# Side-chain swaps in a minibinder against a GreA/GreB domain protein

A histidine set among small and nonpolar side chains, with an aspartate and lysines along the same helix, marks this site on a Sphingomonas protein containing a transcription elongation factor GreA/GreB C-terminal domain. The binder is an 81-residue helical miniprotein. All structures and binding effects here are computed predictions, not experimental measurements.

Target: MLESVALAAHGQAELWAALHKDAAFHLAACERHCLIALALSADDDVAAHLLLKKVKLARIVARRALPPDVARLDSRVAYRLGGQQAGEVRLCRPPAVECGGVDVAGLLGAGLIGLAAGQSVLWPGSDGRLATLEVLSVR

Starting binder: MSLKNLSKKERIKELRKIFKEKNKEDIIDVIEGALEDSGDFSKEFLEVLLEEGDVIPNFDFNLFLIIKKAYKKTKKIIEKN

Folding the sequences together gives this model.
């Protein structure tokens, strides 16, 4: 039921944060400022707001302490979304979004950053409905 | 309330108080994380944010939009200088 529930724009990020309050996200300390700045500059307001909630929930660690299987800026992330959509993207920063990459502050990129291989979260798909987003591998 | 005559530290303190009263203190942590410790951007951003946030909305998303608007406006101001 939660996977198919479309979230109203006003409450999406608050509900998401409540659902994941105990999740173990990790972000490098050196990337935190950049991610906040990118979210504040981004065109997709819903994705940006969700990204900021993830940054707030995340455990901030030194780069050298960030586990190697955790998605980070410039990493290539294999993922599955909703069981039907699978792919591999590089997490990029504008203006350097290349073919095969996504803006980390866009909807898919914001969902992937900070997740470890084998970790899943509920995340809105392009239709706005929550689905399970799973990171399969990070390189 | 006007925060224009306060130092940066005093402005952040007053913003935390206002957001605490509205149960929105975690948003000010995001603002601090977006700021540099010094420079024209940080000063200008706080000035624009105080102007845009004259009325603090109840919904977290609407507050986020005010912060985003202030941030983008500040970038445009700094880019023209």
């Amino acid at each position: 039921m939660l996977e198919s529930v479309a979230l109203a724009a006003h409450g999406q990020a608050e509900l998401w944060a409540a659902l994941h309050k105990d999740a173990a996200f990790h972000l490098a300390a050196c990337e935190r400022h950049c991610l906040i700045a990118l979210a504040l500059s981004a065109d997709d307001d819903v994705a940006a707001h969700l990204l900021l909630k993830k940054v707030k929930l995340a455990r901030i660690v030194a780069r050298r302490a960030l586990p190697p299987d955790v998605a980070r800026l410039d990493s290539r992330v294999a993922y599955r979304l909703g069981g039907q959509q699978a792919g591999e993207v590089r997490l990029c920063r504008p203006p350097a979004v290349e073919c095969g990459g996504v803006d980390v502050a866009g909807l898919l990129g914001a969902g992937l950053i900070g997740l470890a291989a084998g970790q899943s979260v509920l995340w809105p798909g392009s239709d706005g409905r929550l689905a399970t987003l799973e990171v399969l591998s990070v390189r | 309330m006007s925060l224009k005559n306060l130092s940066k530290k005093e402005r952040i303190k007053e913003l935390r108080k206002i957001f605490k009263e509205k149960n929105k203190e975690d948003i000010i942590d995001v603002i601090e994380g977006a700021l540099e410790d010094s420079g024209d951007f940080s000063k200008e951003f706080l000035e624009v944010l105080l102007e845009e946030g004259d009325v603090i909305p109840n919904f977290d998303f609407n507050l986020f939009l005010i912060i985003k608007k202030a941030y983008k406006k500040t970038k445009k101001i700094i880019e023209k200088n």

The binder meets the target mainly through its own helices 2 and 4. Every swap is made in the binder, on the running best, which is initially the starting design.

Trial 1. F61I+Y71F alters two aromatics of helix 4: F61 rests against target A9, H10, D45, V46 and H49, and Y71 against target A37 and L40. Versus the running best, the variant is predicted to bind far more weakly and is dropped. It has no reliable pose. Losing the broad F61 ring is a plausible cause, but loss of the Y71 hydroxyl cannot be excluded.

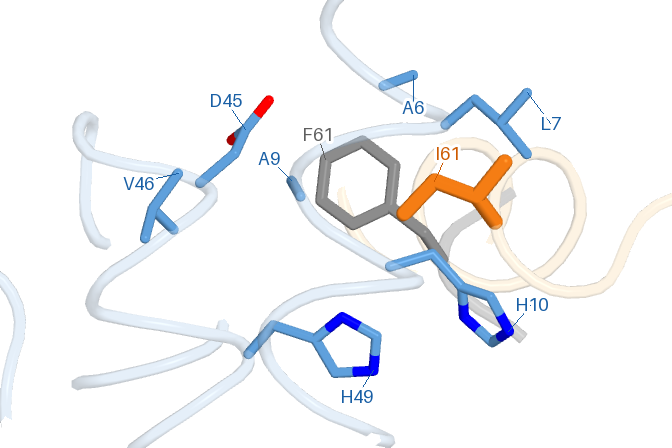
F61I near target A9, H10, D45, V46 and H49, with the old side chain gray, the new one orange and target residues blue. These views use one predicted model apiece and draw its polar contacts as dashes; the description keeps to bonds found in a majority of the models.

Trial 2. G33D replaces a helix 2 glycine whose backbone hydrogen-bonds to target H33. Per the model, binding moves neither up nor down appreciably, so glycine stays. The aspartate forms a salt bridge with target R32, hydrogen-bonds to target H33 and packs against it and I36. The cost of stripping water from the carboxylate may cancel these gains.

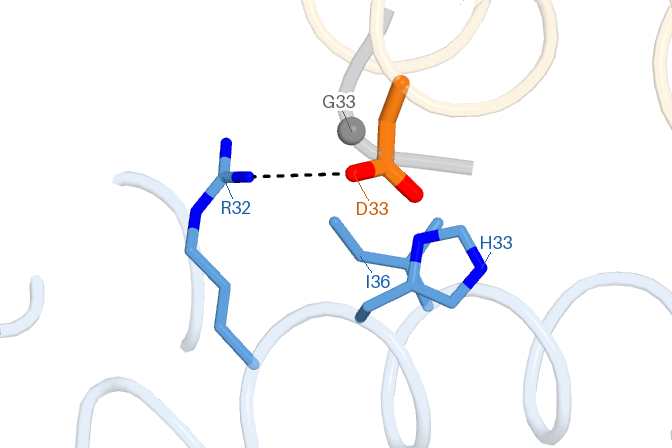
G33D with target R32, H33 and I36.

Trial 3. F59N changes a loop residue that leans on target H10. The swap enhances predicted affinity and is carried forward. Asparagine only grazes that histidine, so added contact is not the explanation; a small polar residue may suit the loop better.

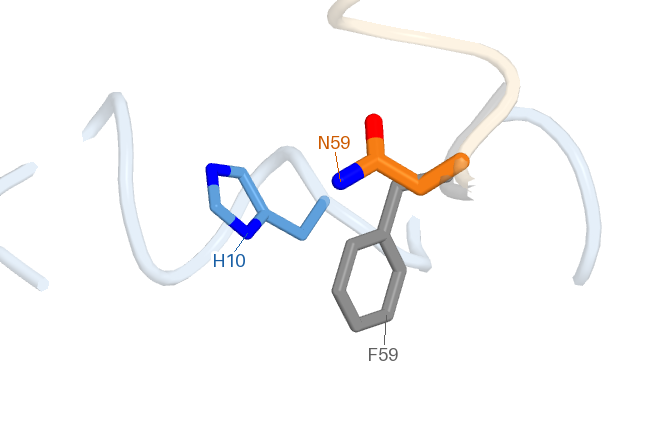
F59N beside target H10.

Trial 4. R16K changes a helix 1 residue with no lasting target contact. The variant is expected to gain affinity and becomes the running best. Lysine makes no steady contact either, and binder E36 loses its packing on target H33. The contacts do not explain the gain.

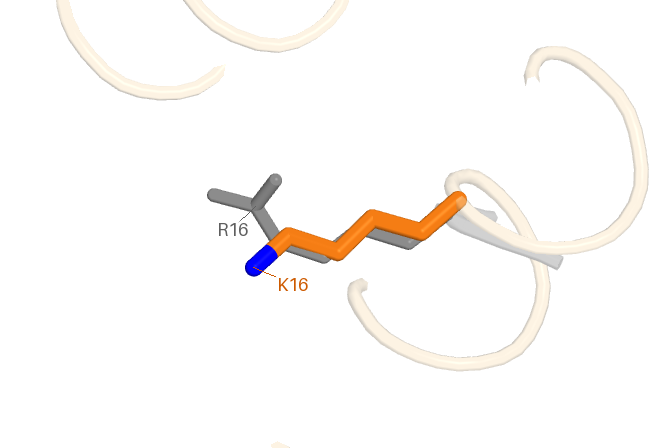
R16K, with no target residue close enough to draw.

Trial 5. K72F replaces a helix 4 lysine that packs against target S41 and hydrogen-bonds to the backbone of target A42. The model leaves this binder less able to bind, and the swap is discarded. Phenylalanine holds no stable contact, probably because a bulky nonpolar ring offers little to the polar edge of the target's loop.

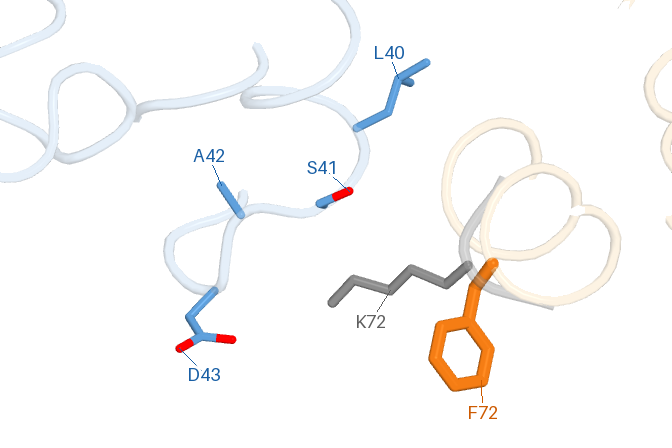
K72F near target L40, S41, A42 and D43.

Trial 6. A34I enlarges a helix 2 alanine that brushes target H33, I36 and L40. The predicted effect is unfavorable, and alanine remains. Isoleucine does pack on target L40, but its branched bulk may crowd a place where the helices approach closely.

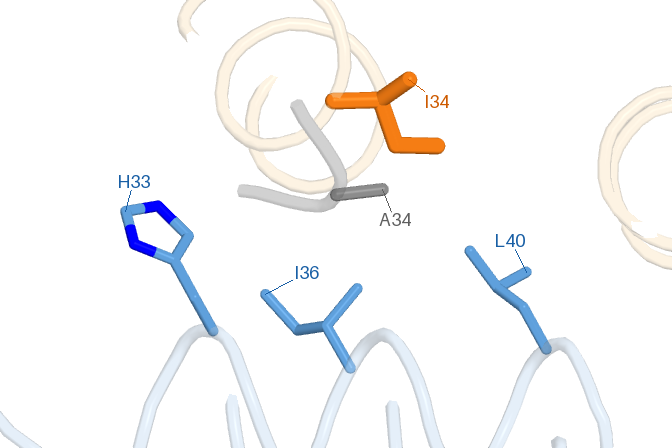
A34I with target H33, I36 and L40.

Trial 7. G33S+A34S changes both small helix 2 residues: the glycine bonded to target H33 and the alanine lightly touching target H33, I36 and L40. Variant and running best are predicted to bind about equally, so neither swap is kept. Each serine merely skims target H33, apparently small enough to fit but adding little.

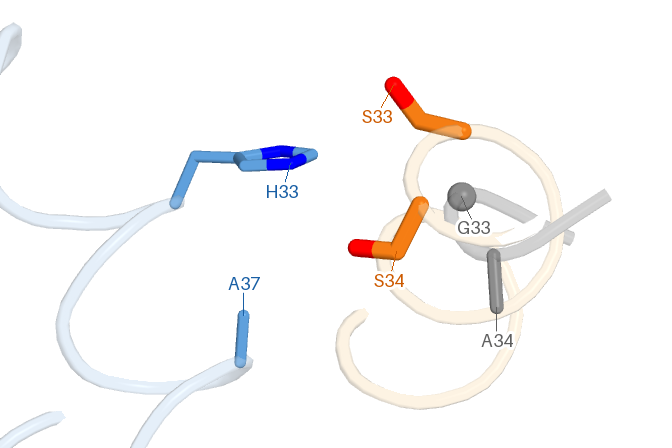
G33S+A34S near target H33 and A37, with the old binder laid onto the new pose.

Trial 8. I27Y+K75R changes I27 in helix 2, which has no steady target contact, and K75 in helix 4, which grazes target S41. Modelled binding moves upward, and both swaps are retained. Y27 hydrogen-bonds to target H49 and packs on target L52, while R75 makes no lasting contact. Binder D29 gains a salt bridge with target R32, binder D37 bonds to target H33, and binder K72 stops packing on target S41. Tyrosine's reach and hydroxyl are the likelier source of the gain, though neither swap is tested alone.

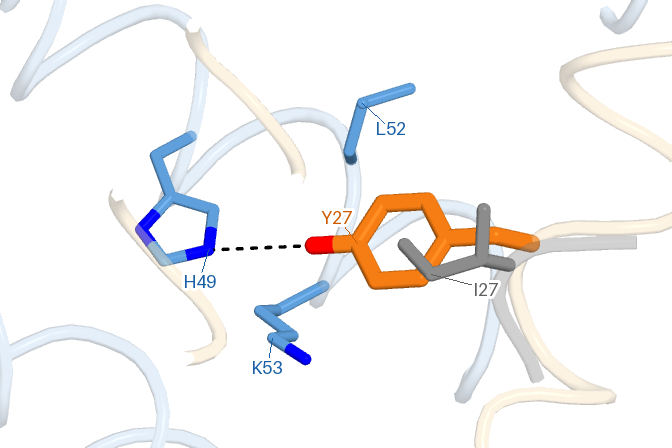
I27Y with target H49, L52 and K53.

Trial 9. I18E+G33V alters helix 1 residue I18, which makes no steady target contact, and G33, now only lightly touching target H33. The pair enhances predicted affinity and is carried forward. E18 stays out of contact, while V33 packs against target H33, I36 and A37. Binder Y27 adds a hydrogen bond to target K53, binder K68 adds one to the target A39 backbone, and binder E36 again rests on target H33; binder D60 loses its bond to target H49. Valine plausibly fills a shallow, largely nonpolar patch better than aspartate or serine, although E18 may contribute.

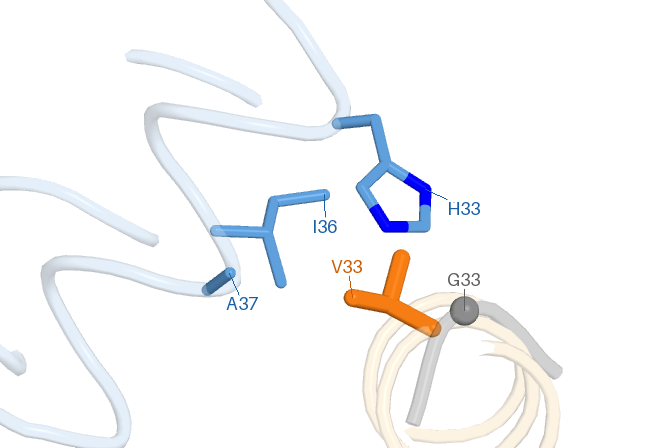
G33V with target H33, I36 and A37.

Trial 10. E36D+D60L changes two acids. Helix 2 residue E36 packs on target H33, while helix 4 residue D60 forms a salt bridge with target K53 and lies against the like-charged target E14. The variant is expected to lose much affinity and is set aside. No dependable pose emerges. Losing the salt bridge may outweigh any relief of repulsion, but the shorter acid at position 36 could also matter.

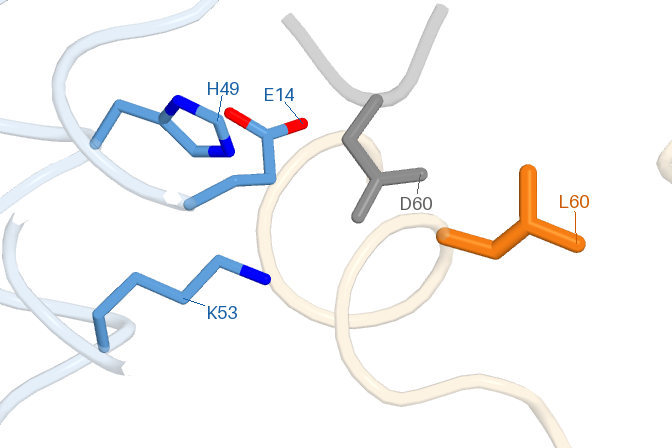
D60L near target E14, H49 and K53, with the variant laid onto the earlier design's pose.

Trial 11. V30L lengthens a helix 2 residue nestled against target I36, L40 and L52. The model leaves the binder about as able to bind, and valine stays. Leucine meets the same partners, suggesting that either aliphatic side chain satisfies this hydrophobic patch.

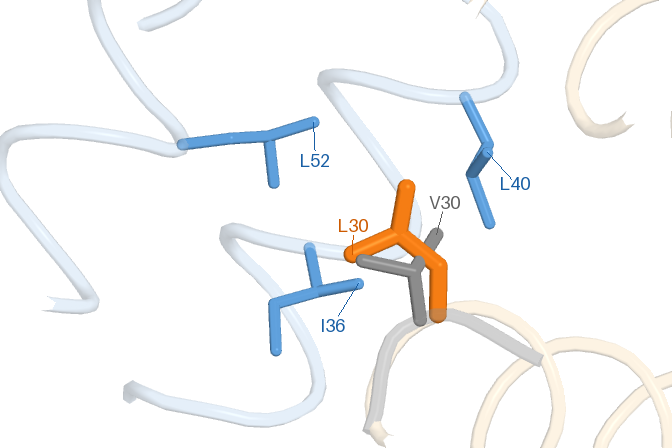
V30L with target I36, L40 and L52.

Trial 12. K72S shortens the helix 4 lysine, which by now only brushes target L40, S41, A42 and D43. Essentially no effect is predicted, and the swap is not adopted. Serine has no steady contact. The lysine seems to contribute little in this design, and a small polar replacement may avoid the penalty seen earlier with phenylalanine.

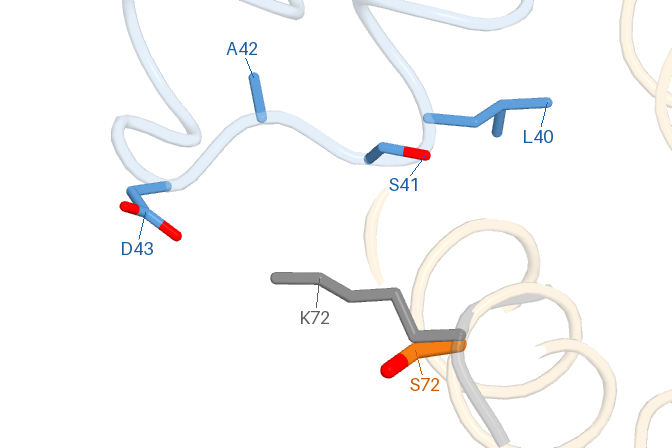
K72S near target L40, S41, A42 and D43.

Trial 13. I67V+K72R changes helix 4 residues I67, which grazes target L40, and K72, loosely touching target residues 40 to 43. The variant is predicted to bind much like the running best, which stands. V67 still grazes that leucine, while R72 bonds to the backbone of target S41 and A42 and forms a salt bridge with target D43. Binder K68, however, loses backbone bonds to target A39 and L40, among other shifts, so contacts may simply be traded.

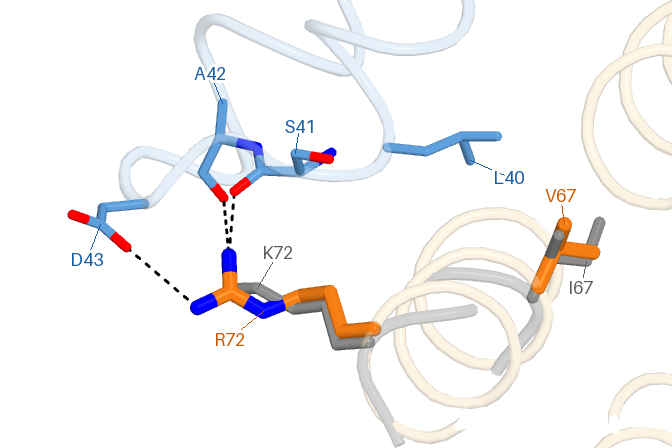
I67V+K72R with target L40, S41, A42 and D43.

Trial 14. N59D+F64M alters loop residue N59, in slight contact with target H10, and helix 4 residue F64, packed against target A48, H49 and L52. Modelled binding stays about level, and neither swap is kept. D59 hydrogen-bonds to target H10, and M64 retains the ring's partners while reaching target D45. Flexible methionine may cover this surface adequately, though opposing effects could be hidden in the pair.

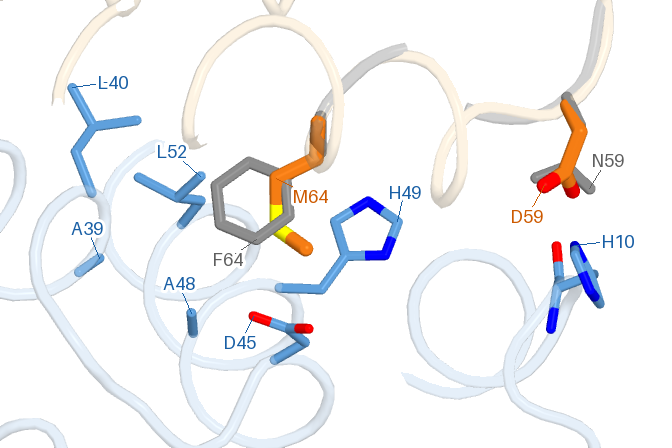
N59D+F64M with target H10, D45, A48, H49 and L52.

Trial 15. A34W replaces the helix 2 alanine, now just grazing target L40. The swap sharply reduces predicted affinity and is discarded. Tryptophan finds no steady contact, binder K68 loses its backbone bonds to target A39 and L40, and binder Y27 loses its bond to target K53, despite some gains elsewhere. As with isoleucine, bulk here probably disturbs how the helices sit.

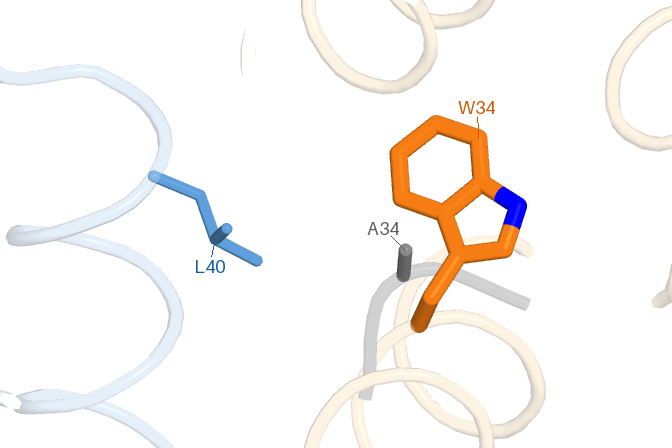
A34W beside target L40.

Trial 16. V33A+L65A trims V33 in helix 2, which packs on target H33, I36 and A37, and L65 in helix 4, which packs on target D45. The variant is expected to lose a great deal of affinity and is dropped. A33 no longer reaches target A37, A65 has no steady contact, and binder D37 loses its bond to target H33. Thinner packing on both helices is a likely cause, but the blame cannot be divided.

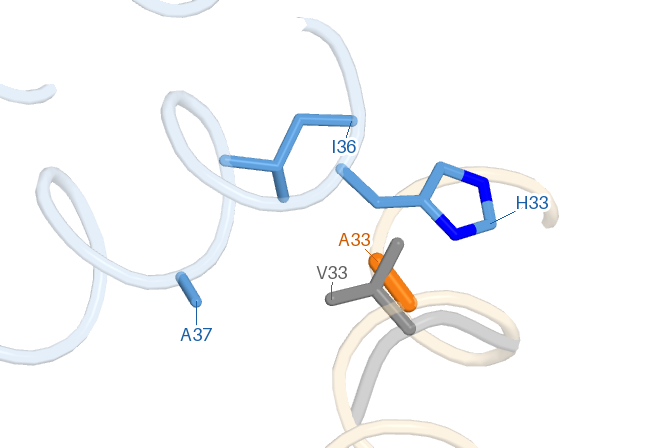
V33A with target H33, I36 and A37.

Trial 17. E52K+N58L changes a helix 3 residue and a loop residue, neither in steady contact with the target. The model leaves the binder about as able to bind, so the running best is unchanged. Both replacements also stay out of contact, which may explain the tolerance.

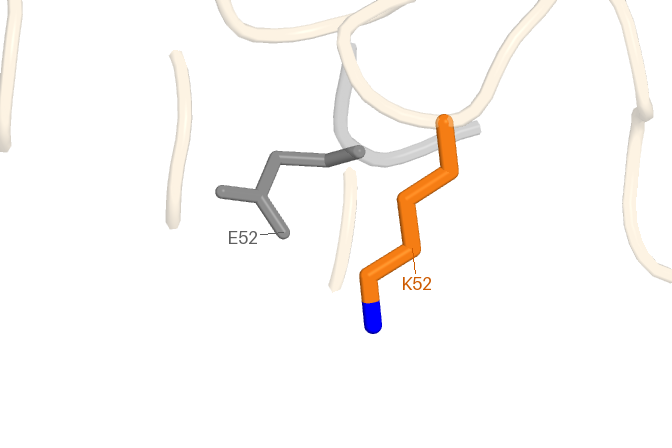
E52K, with the old binder laid onto the new pose and no target residue close enough to draw.

The overall best is the design from trial 9, carrying R16K+I18E+I27Y+G33V+F59N+K75R. It is predicted to bind far better than the start, with a confidently modelled interface.

Final binder: MSLKNLSKKERIKELKKEFKEKNKEDYIDVIEVALEDSGDFSKEFLEVLLEEGDVIPNNDFNLFLIIKKAYKKTRKIIEKN

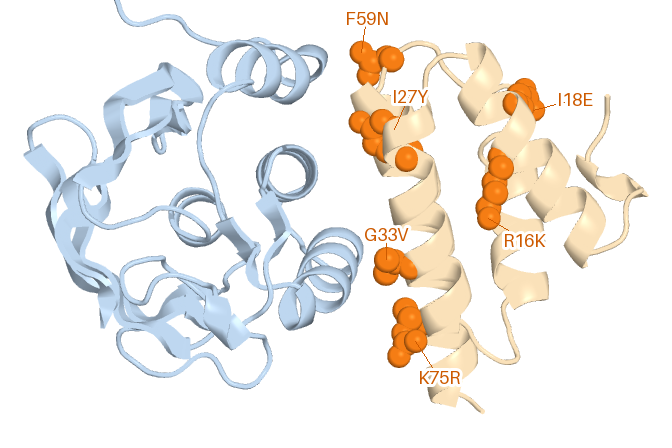
The final complex, with the target pale blue, the binder pale orange and side chains that differ from the start as orange spheres.

The predictions favor a nonpolar center with polar contacts around it. On binder helix 2, that means valine or leucine at 30 against target I36, L40 and L52, and a small residue at 34. Valine at 33 and tyrosine at 27, which bonds to target H49 and K53, also feature, although each arrived with another swap. Binder D26, D29 and D37 supply acidic partners for target K56, R32 and H33, respectively.

On binder helix 4, the favored design keeps F61 across target H10, V46 and H49, a sizeable nonpolar residue at 64, L65 against target D45, and Y71 on target L40. Binder D60 pairs with target K53, and binder K68 with target D45 and the nearby backbone. None of these helix 4 roles is isolated by a single swap.

The predictions favor small polar residues over phenylalanine at binder position 59, and argue against bulk at 34 or phenylalanine at 72. They also discourage the paired changes F61I+Y71F, E36D+D60L and V33A+L65A. Extra salt bridges or hydrogen bonds at the rim do not by themselves ensure better predicted binding.